# Engineering a nanobody against a TetR family regulator

The starting design was a 112-residue nanobody (VHH) directed at a TetR family transcriptional regulator from Cryobacterium. All structures and binding outcomes described here were predicted by computer, and none was measured.

Target sequence: MINGRTDSCVEDTSLITLSVLIQVLPESRVESMATPDIAESRGRGRPPTVSVDAVAEIGLGLFLANGFDETTMTNIASAAGIGRKTLFNYFPNKADIVWNRFNRQLEDLTNALEHAPIDIVSTDAVVAAVLSGLHTHPAVLPIMRAEVTLIQAVPSLQSYAYMQGRPWRDAITRFIADREGLDPDDTLPEVLGHGYWHAMFVGFRKWLHSGQSSPLPYVETALRDYSRALQAAFAHEKTQ

Starting nanobody: EVQLVESGGGLVQAGGSLRLSCVASGITRSLIFMAWYRQPPGNERDWVATIFGPYINYADSVKGRFTVSRDNAKNTLYLQMNSLEPEDTATYYCWDHLRRIWGQGTLVTVSS

Predicted starting complex, target first:
């Protein structure tokens, strides 16, 4: 909605910009699960060291089968074939198991924001950056579905996700503040960081109910709806 | 000690069907995180499908034609392959992601 300006140009730019931004983002995260190293096994048993990721996946499986609250750290350690001390070194508490991949997703978001073209609208850059952090090989989507299902279904995990999501929201807040010439302590950049966080989770919830394999179209729709609501409000305010 | 053994491969005419099996021997009944891969002759190993708990995802090239299922009582993962095409010719491997082991593979040849 534009006061005296060409409305069609803004709409066309928004649609094309996301497609371009997704295509220029790094693809290194996609390869982490795409094809396991053939040298790791020849149909035989493998070394006793269990990776942090494997332990988290075992824990996720137990949470899905037996319930989050019903599964103990001792159950997970036993299923993973590791000591409790080792498990607690990996994951200080049970909720960290569900949040295991978040640091990589946060790194992907931060990197995409840092490399966003300077001439792209800041809210479009945020949408592209969020989607970049969620873009992954289709082989990984069943694990992502498990993680999101648990977070949406378990109240303590919802609270934990909000608390752990502060760096994610802060990254968006700082990016918008810098691009718009605002103080990151101002109310508006902070509202935007929180707004995109919750829009993303609305997108995930719609995805879970859809039964579709990829969350990306659903998250993208939610993020863009939030961006469009902001654009309409700012355009209306300027006509006052 | 822990082994995955694929079976059910063979020669089949285009449009035909095959059912592959992957039996886990010598261990646990947990097949919670498994995948199917295939290696066409002279090419790299390609992802076909992943199962994690109740959730399954397929490569676009096989979606609608291939179906993964699991029988935990038999420690067996299945790949039902329908409407086979010559491009499906490959050695098929199951992958146990938690234990990071491959099966020995089973050859599928689809003739035109």
């Amino acid at each position: 909605m534009i006061n005296g300006r060409t409305d069609s140009c803004v709409e066309d730019t928004s649609l094309i910009t996301l497609s371009v931004l997704i295509q220029v983002l790094p693809e290194s995260r996609v390869e982490s699960m795409a094809t396991p190293d053939i040298a790791e096994s020849r149909g035989r048993g493998r070394p006793p060291t269990v990776s942090v990721d494997a332990v988290a996946e075992i824990g996720l499986g137990l949470f899905l089968a037996n319930g989050f609250d019903e599964t103990t750290m001792t159950n997970i350690a036993s299923a993973a074939g590791i000591g409790r001390k080792t498990l607690f070194n990996y994951f200080p508490n049970k909720a960290d198991i569900v949040w295991n991949r978040f640091n990589r997703q946060l790194e992907d978001l931060t990197n995409a924001l840092e490399h966003a073209p300077i001439d792209i609208v800041s809210t479009d850059a945020v949408v592209a950056a969020v989607l970049s952090g969620l873009h992954t090989h289709p082989a990984v989507l069943p694990i992502m579905r498990a993680e999101v299902t648990l977070i949406q279904a378990v109240p303590s995990l919802q609270s934990y996700a909000y608390m752990q999501g502060r760096p994610w929201r802060d990254a968006i807040t700082r990016f918008i503040a810098d691009r718009e010439g605002l103080d990151p302590d101002d109310t508006l950049p902070e509202v935007l960081g929180h707004g995109y966080w919750h829009a993303m989770f609305v997108g995930f919830r719609k995805w879970l109910h859809s039964g579709q394999s990829s969350p990306l179209p659903y998250v993208e729709t939610a993020l863009r709806d939030y961006s469009r609501a902001l654009q309409a409000a700012f355009a209306h305010e300027k006509t006052q | 000690e822990v082994q995955l053994v694929e079976s059910g491969g063979g020669l089949v005419q285009a449009g035909g069907s095959l059912r592959l099996s992957c039996v886990a021997s010598g261990i646990t009944r947990s097949l919670i995180f498994m995948a199917w891969y295939r290696q066409p002759p002279g090419n790299e190993r390609d992802w076909v499908a992943t199962i994690f708990g109740p959730y399954i995802n397929y490569a676009d090239s096989v979606k609608g034609r291939f179906t993964v299922s699991r029988d935990n009582a038999k420690n067996t993962l299945y790949l039902q392959m329908n409407s086979l095409e010559p491009e499906d010719t490959a050695t098929y491997y199951c992958w146990d992601h938690l234990r990071r082991i491959w099966g020995q593979g089973t050859l599928v040849t689809v003739s035109s």

Residues are numbered sequentially along each chain, without an antibody numbering scheme.

The nanobody's CDR2 residues F52 and Y55 lay against target helices, around L64, P142 and A146. Nearby, F33 of CDR1 met target E57 and I143, and L98 of CDR3 met target E57 and I58. A target loop running through M33, P36 and S41 rested on nanobody framework residues Y37, R45 and W102 and on CDR3 residues W95 and H97. Each variant was made from the best design so far, the incumbent, and compared with it.

## 1. W95I

What W95I in CDR3 did to predicted binding was weaken it greatly, and the starting design remained the incumbent. The tryptophan had rested against target P36, whereas isoleucine found no lasting partner, and nanobody W47 also lost target H137. Proline stacks well on aromatic rings, so the smaller, branched side chain probably could not replace the flat face of the indole.

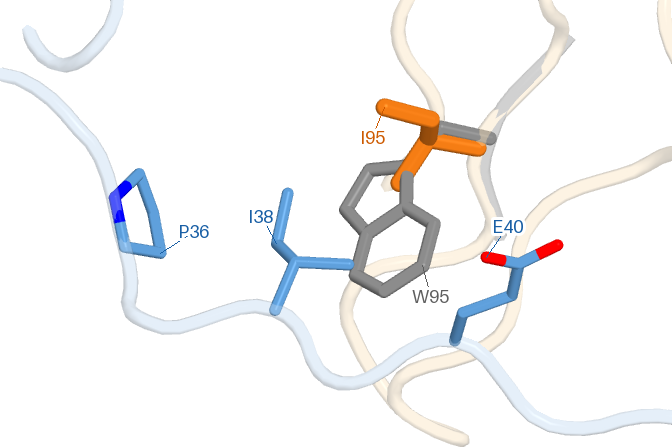
W95I beside target P36, I38 and E40, with the old side chain in gray, the new one in orange and target residues in blue. Dashes in these pictures mark polar contacts in a single prediction; the text counts only contacts that most of the models share.

## 2. Y55F

Y55F in CDR2 against the incumbent: the predicted advantage went to the variant, and the change was carried forward. Tyrosine had touched target L64, P142, R145 and A146 and formed a hydrogen bond with T149. Phenylalanine kept the same neighbours and exchanged that bond for simple packing. This largely nonpolar patch apparently did not need the hydroxyl, although the contacts alone did not establish why removing it helped.

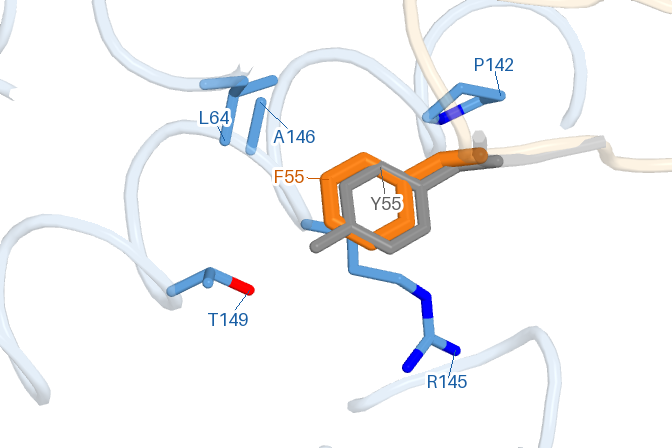
Y55F among target L64, P142, R145, A146 and T149.

## 3. F33Y

F33Y in CDR1 was flagged as probably indistinguishable from the incumbent in predicted binding, and was not kept. Either ring lay against target E57 and I143, suggesting that there was room for a hydroxyl. Elsewhere, nanobody Y37 gained contact with target T35, and the backbone of nanobody W102 formed a hydrogen bond with target S41, without evident benefit.

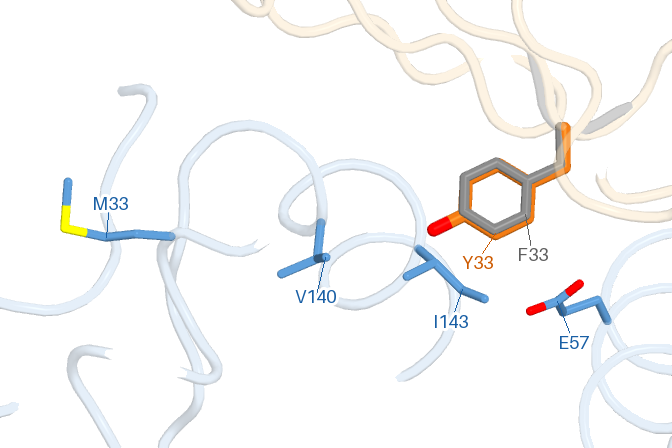
F33Y with target M33, E57, V140 and I143.

## 4. F33A

F33A sharply weakened modelled binding to the target and was discarded. Alanine held on to neither target E57 nor I143. Nanobody T50 also lost its packing against target A139, and nanobody L98 lost a contact with target A54. The ring therefore seemed both to fill space and to support other parts of the interface.

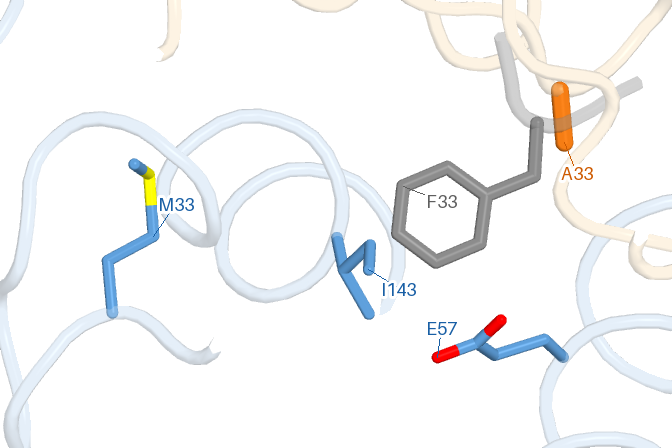
F33A with target M33, E57 and I143.

## 5. F55D

Variant F55D was predicted to be strongly affinity-lowering, so F55 stayed. Phenylalanine had covered the patch formed by target L64, P142, R145, A146 and T149, but with aspartate the nanobody could not be placed reliably. Although target R145 might seem an inviting partner for an acid, losing the ring and bringing a charge onto nonpolar surface probably cost more than any pairing could repay.

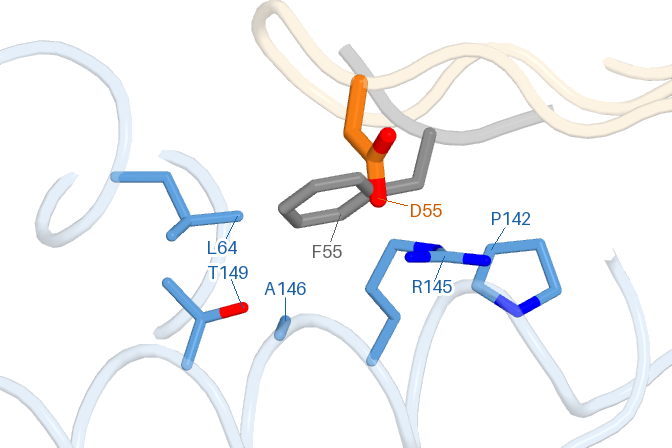
F55D with target L64, P142, R145, A146 and T149.

## 6. F33N

Carrying F33N, the nanobody was expected to bind far worse than the incumbent, and the change was dropped. Asparagine formed a hydrogen bond with target E57 but gave up the ring's packing against both E57 and I143. A polar bond must compete with water, and here it was apparently a poor trade for buried aromatic surface.

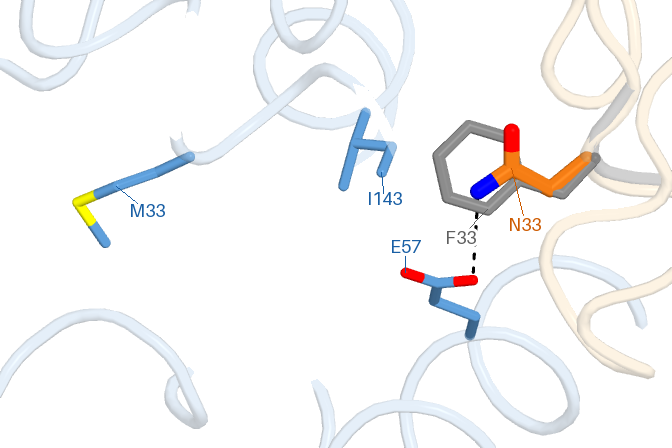
F33N near target M33, E57 and I143.

## 7. L98M

The computed effect of L98M in CDR3 was to weaken binding, and leucine was retained. It had nestled against A54, E57 and I58 on a target helix, whereas methionine reached only I58 and the nanobody shifted position. Both side chains are hydrophobic, so the branched shape of leucine probably made the difference.

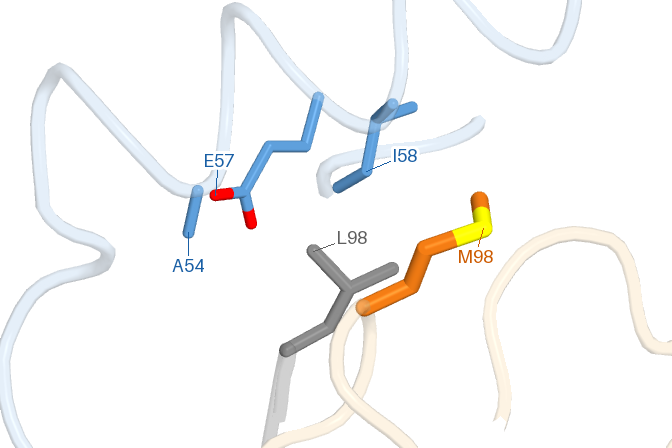
L98M beside target A54, E57 and I58.

## 8. R99G

When R99G in CDR3 was set against the incumbent, predicted binding favored the variant, which took its place. Arginine had had no stable partner, and glycine only grazed target R42 and P48 as the nanobody settled differently. Such faint contacts hardly explained the gain. Glycine may have let CDR3 relax, or shedding a positive charge may have helped near the target's arginine-rich loop.

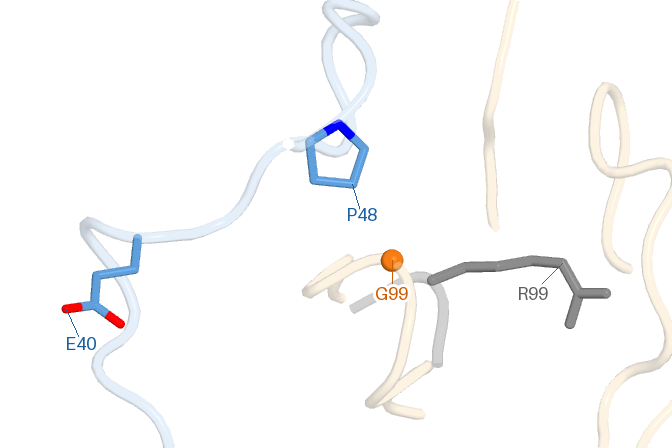
R99G with target E40 and P48.

## 9. R100K

R100K in CDR3 was flagged as probably tighter than the incumbent in the prediction, and it joined Y55F and R99G. Arginine had formed a salt bridge with target E40, while lysine made no persistent contact, and the binding position moved again. The contacts did not account for the improvement. Exposed salt bridges often contribute little, and releasing this one may have allowed a better overall fit.

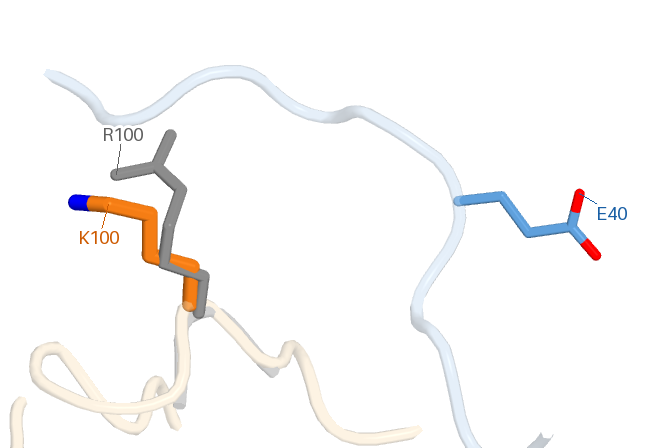
R100K and target E40.

## 10. F52W

F52W in CDR2 severely weakened predicted binding and was rejected. Phenylalanine had sat between target E57, L60 and L64 on one side and P142, I143 and A146 on the other. With tryptophan, no dependable arrangement of the complex emerged. The larger ring was most likely too bulky for so enclosed a site.

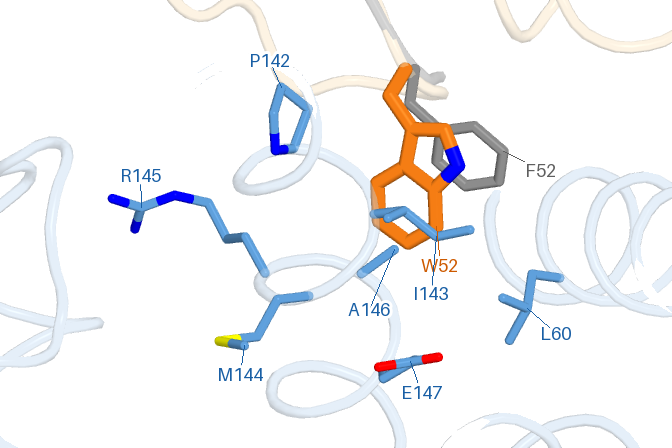
F52W laid onto the earlier design's pose, with target L60 and P142 through E147.

## 11. H97L

Variant H97L, in CDR3, was computed to be strongly affinity-lowering, and the incumbent stood. Histidine had leaned on target M33, whereas leucine met target L21 in a displaced complex. Nanobody Y37 lost target T35 and P36, and nanobody R45 lost target I38. The new hydrophobic contact thus seemed to come at the expense of the framework's hold on the target loop.

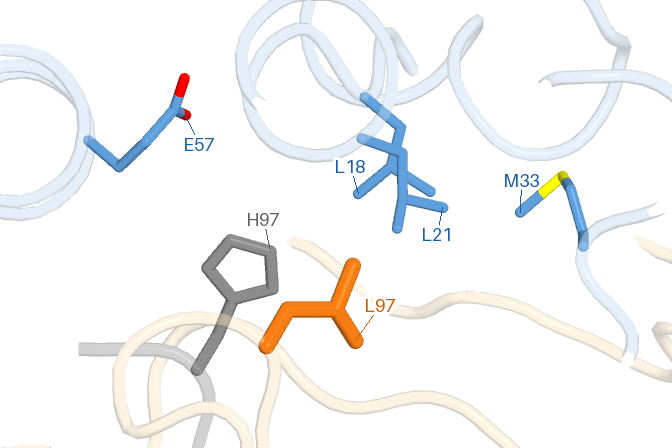
H97L with target L18, L21, M33 and E57.

## 12. R29L

With R29L in CDR1, the nanobody was predicted to bind worse than the incumbent, so arginine stayed. Neither side chain consistently touched the target, yet the complex rearranged. Nanobody L31 gained target G61 and L62, and nanobody F33 gained target V140, while nanobody I32 and Y37 lost target G61 and T35, respectively. The effect was presumably indirect, perhaps acting through the shape of CDR1.

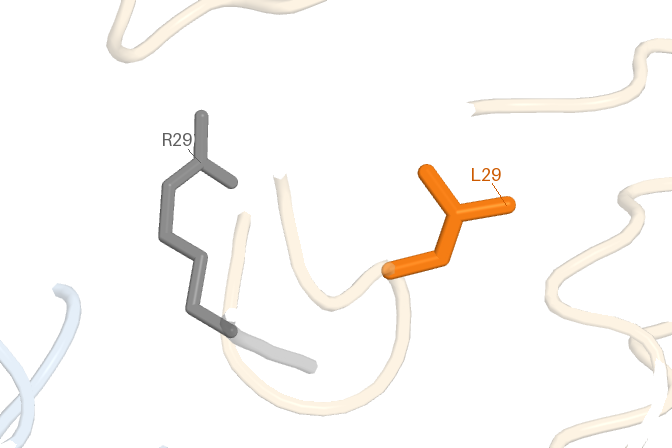
R29L, with the old binder laid onto the new pose and no target residue close enough to draw.

## 13. F55N

What F55N did to modelled binding was weaken it drastically, and it was set aside. The ring's contacts with target L64, P142, R145, A146 and T149 gave way to a complex too uncertain to interpret. Because neutral asparagine fared like aspartate, charge alone was unlikely to explain the earlier loss. Small polar side chains seemed unsuited to this patch.

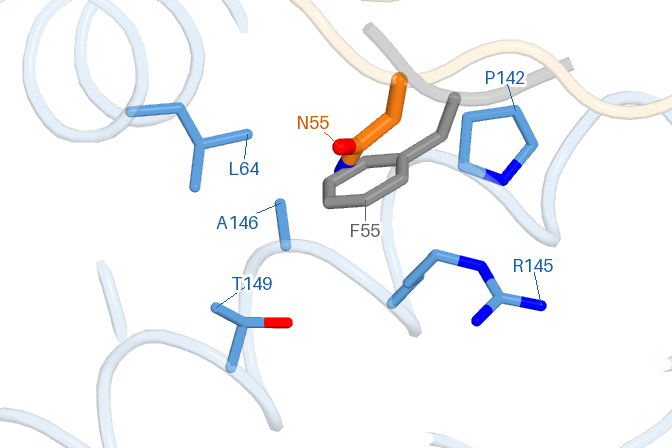
F55N with target L64, P142, R145, A146 and T149.

## 14. F55Y

F55Y against the incumbent was a tie in predicted binding, and F55 remained. The restored tyrosine touched target L64, P142, R145 and A146, this time without engaging T149. Phenylalanine's earlier advantage did not recur in a design carrying R99G and R100K, suggesting that the ring was the essential feature and that the hydroxyl's effect depended on context.

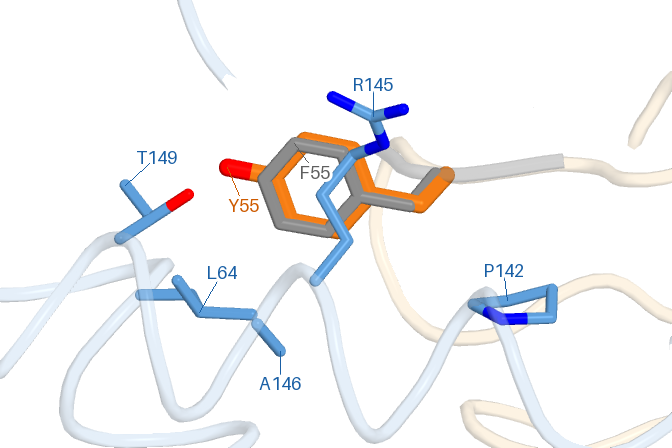
F55Y among target L64, P142, R145, A146 and T149.

## 15. F55I

F55I weakened computed binding to the target and was not adopted. Isoleucine preserved the contacts with target P142, R145 and A146 but lost L64 and T149. The penalty was milder than for the polar replacements, as expected if hydrophobicity met part of the site's needs while an aromatic ring spanned it more fully.

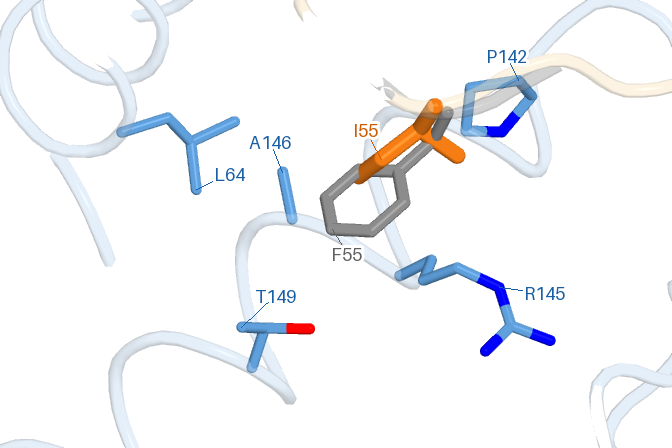
F55I with target L64, P142, R145, A146 and T149.

## The final design and what the target favors

The best design carried Y55F, R99G and R100K. It was predicted to bind far better than the starting nanobody, and its interface was modelled with confidence.

Final nanobody: EVQLVESGGGLVQAGGSLRLSCVASGITRSLIFMAWYRQPPGNERDWVATIFGPFINYADSVKGRFTVSRDNAKNTLYLQMNSLEPEDTATYYCWDHLGKIWGQGTLVTVSS

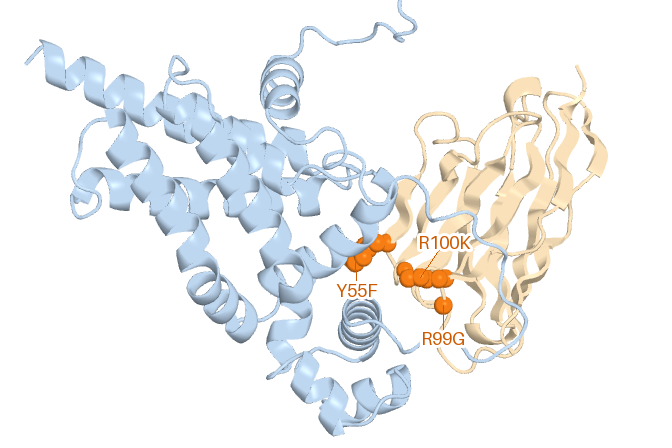
The whole final complex, with the target in pale blue, the nanobody in pale orange and the changes Y55F, R99G and R100K marked by orange spheres.

Against the target's helices, the predictions favor aromatic rings of the appropriate size: phenylalanine at nanobody position 52, and phenylalanine or tyrosine at 33 and 55, supported by leucine at 98. Against the target loop around M33 and P36, they favor keeping nanobody W95 and H97, alongside the untested framework contacts from Y37, R45 and W102. Glycine at nanobody position 99 and lysine at 100 are preferred to arginine, although neither makes substantial contact.

In the nanobody, the predictions argue against small or small polar side chains at 33 and 55, isoleucine in place of the rings at 55 and 95, and the extra bulk of tryptophan at 52. They also suggest that hydrophobicity is no substitute for fit, since leucine at 29 or 97 and methionine at 98 each lowered predicted binding.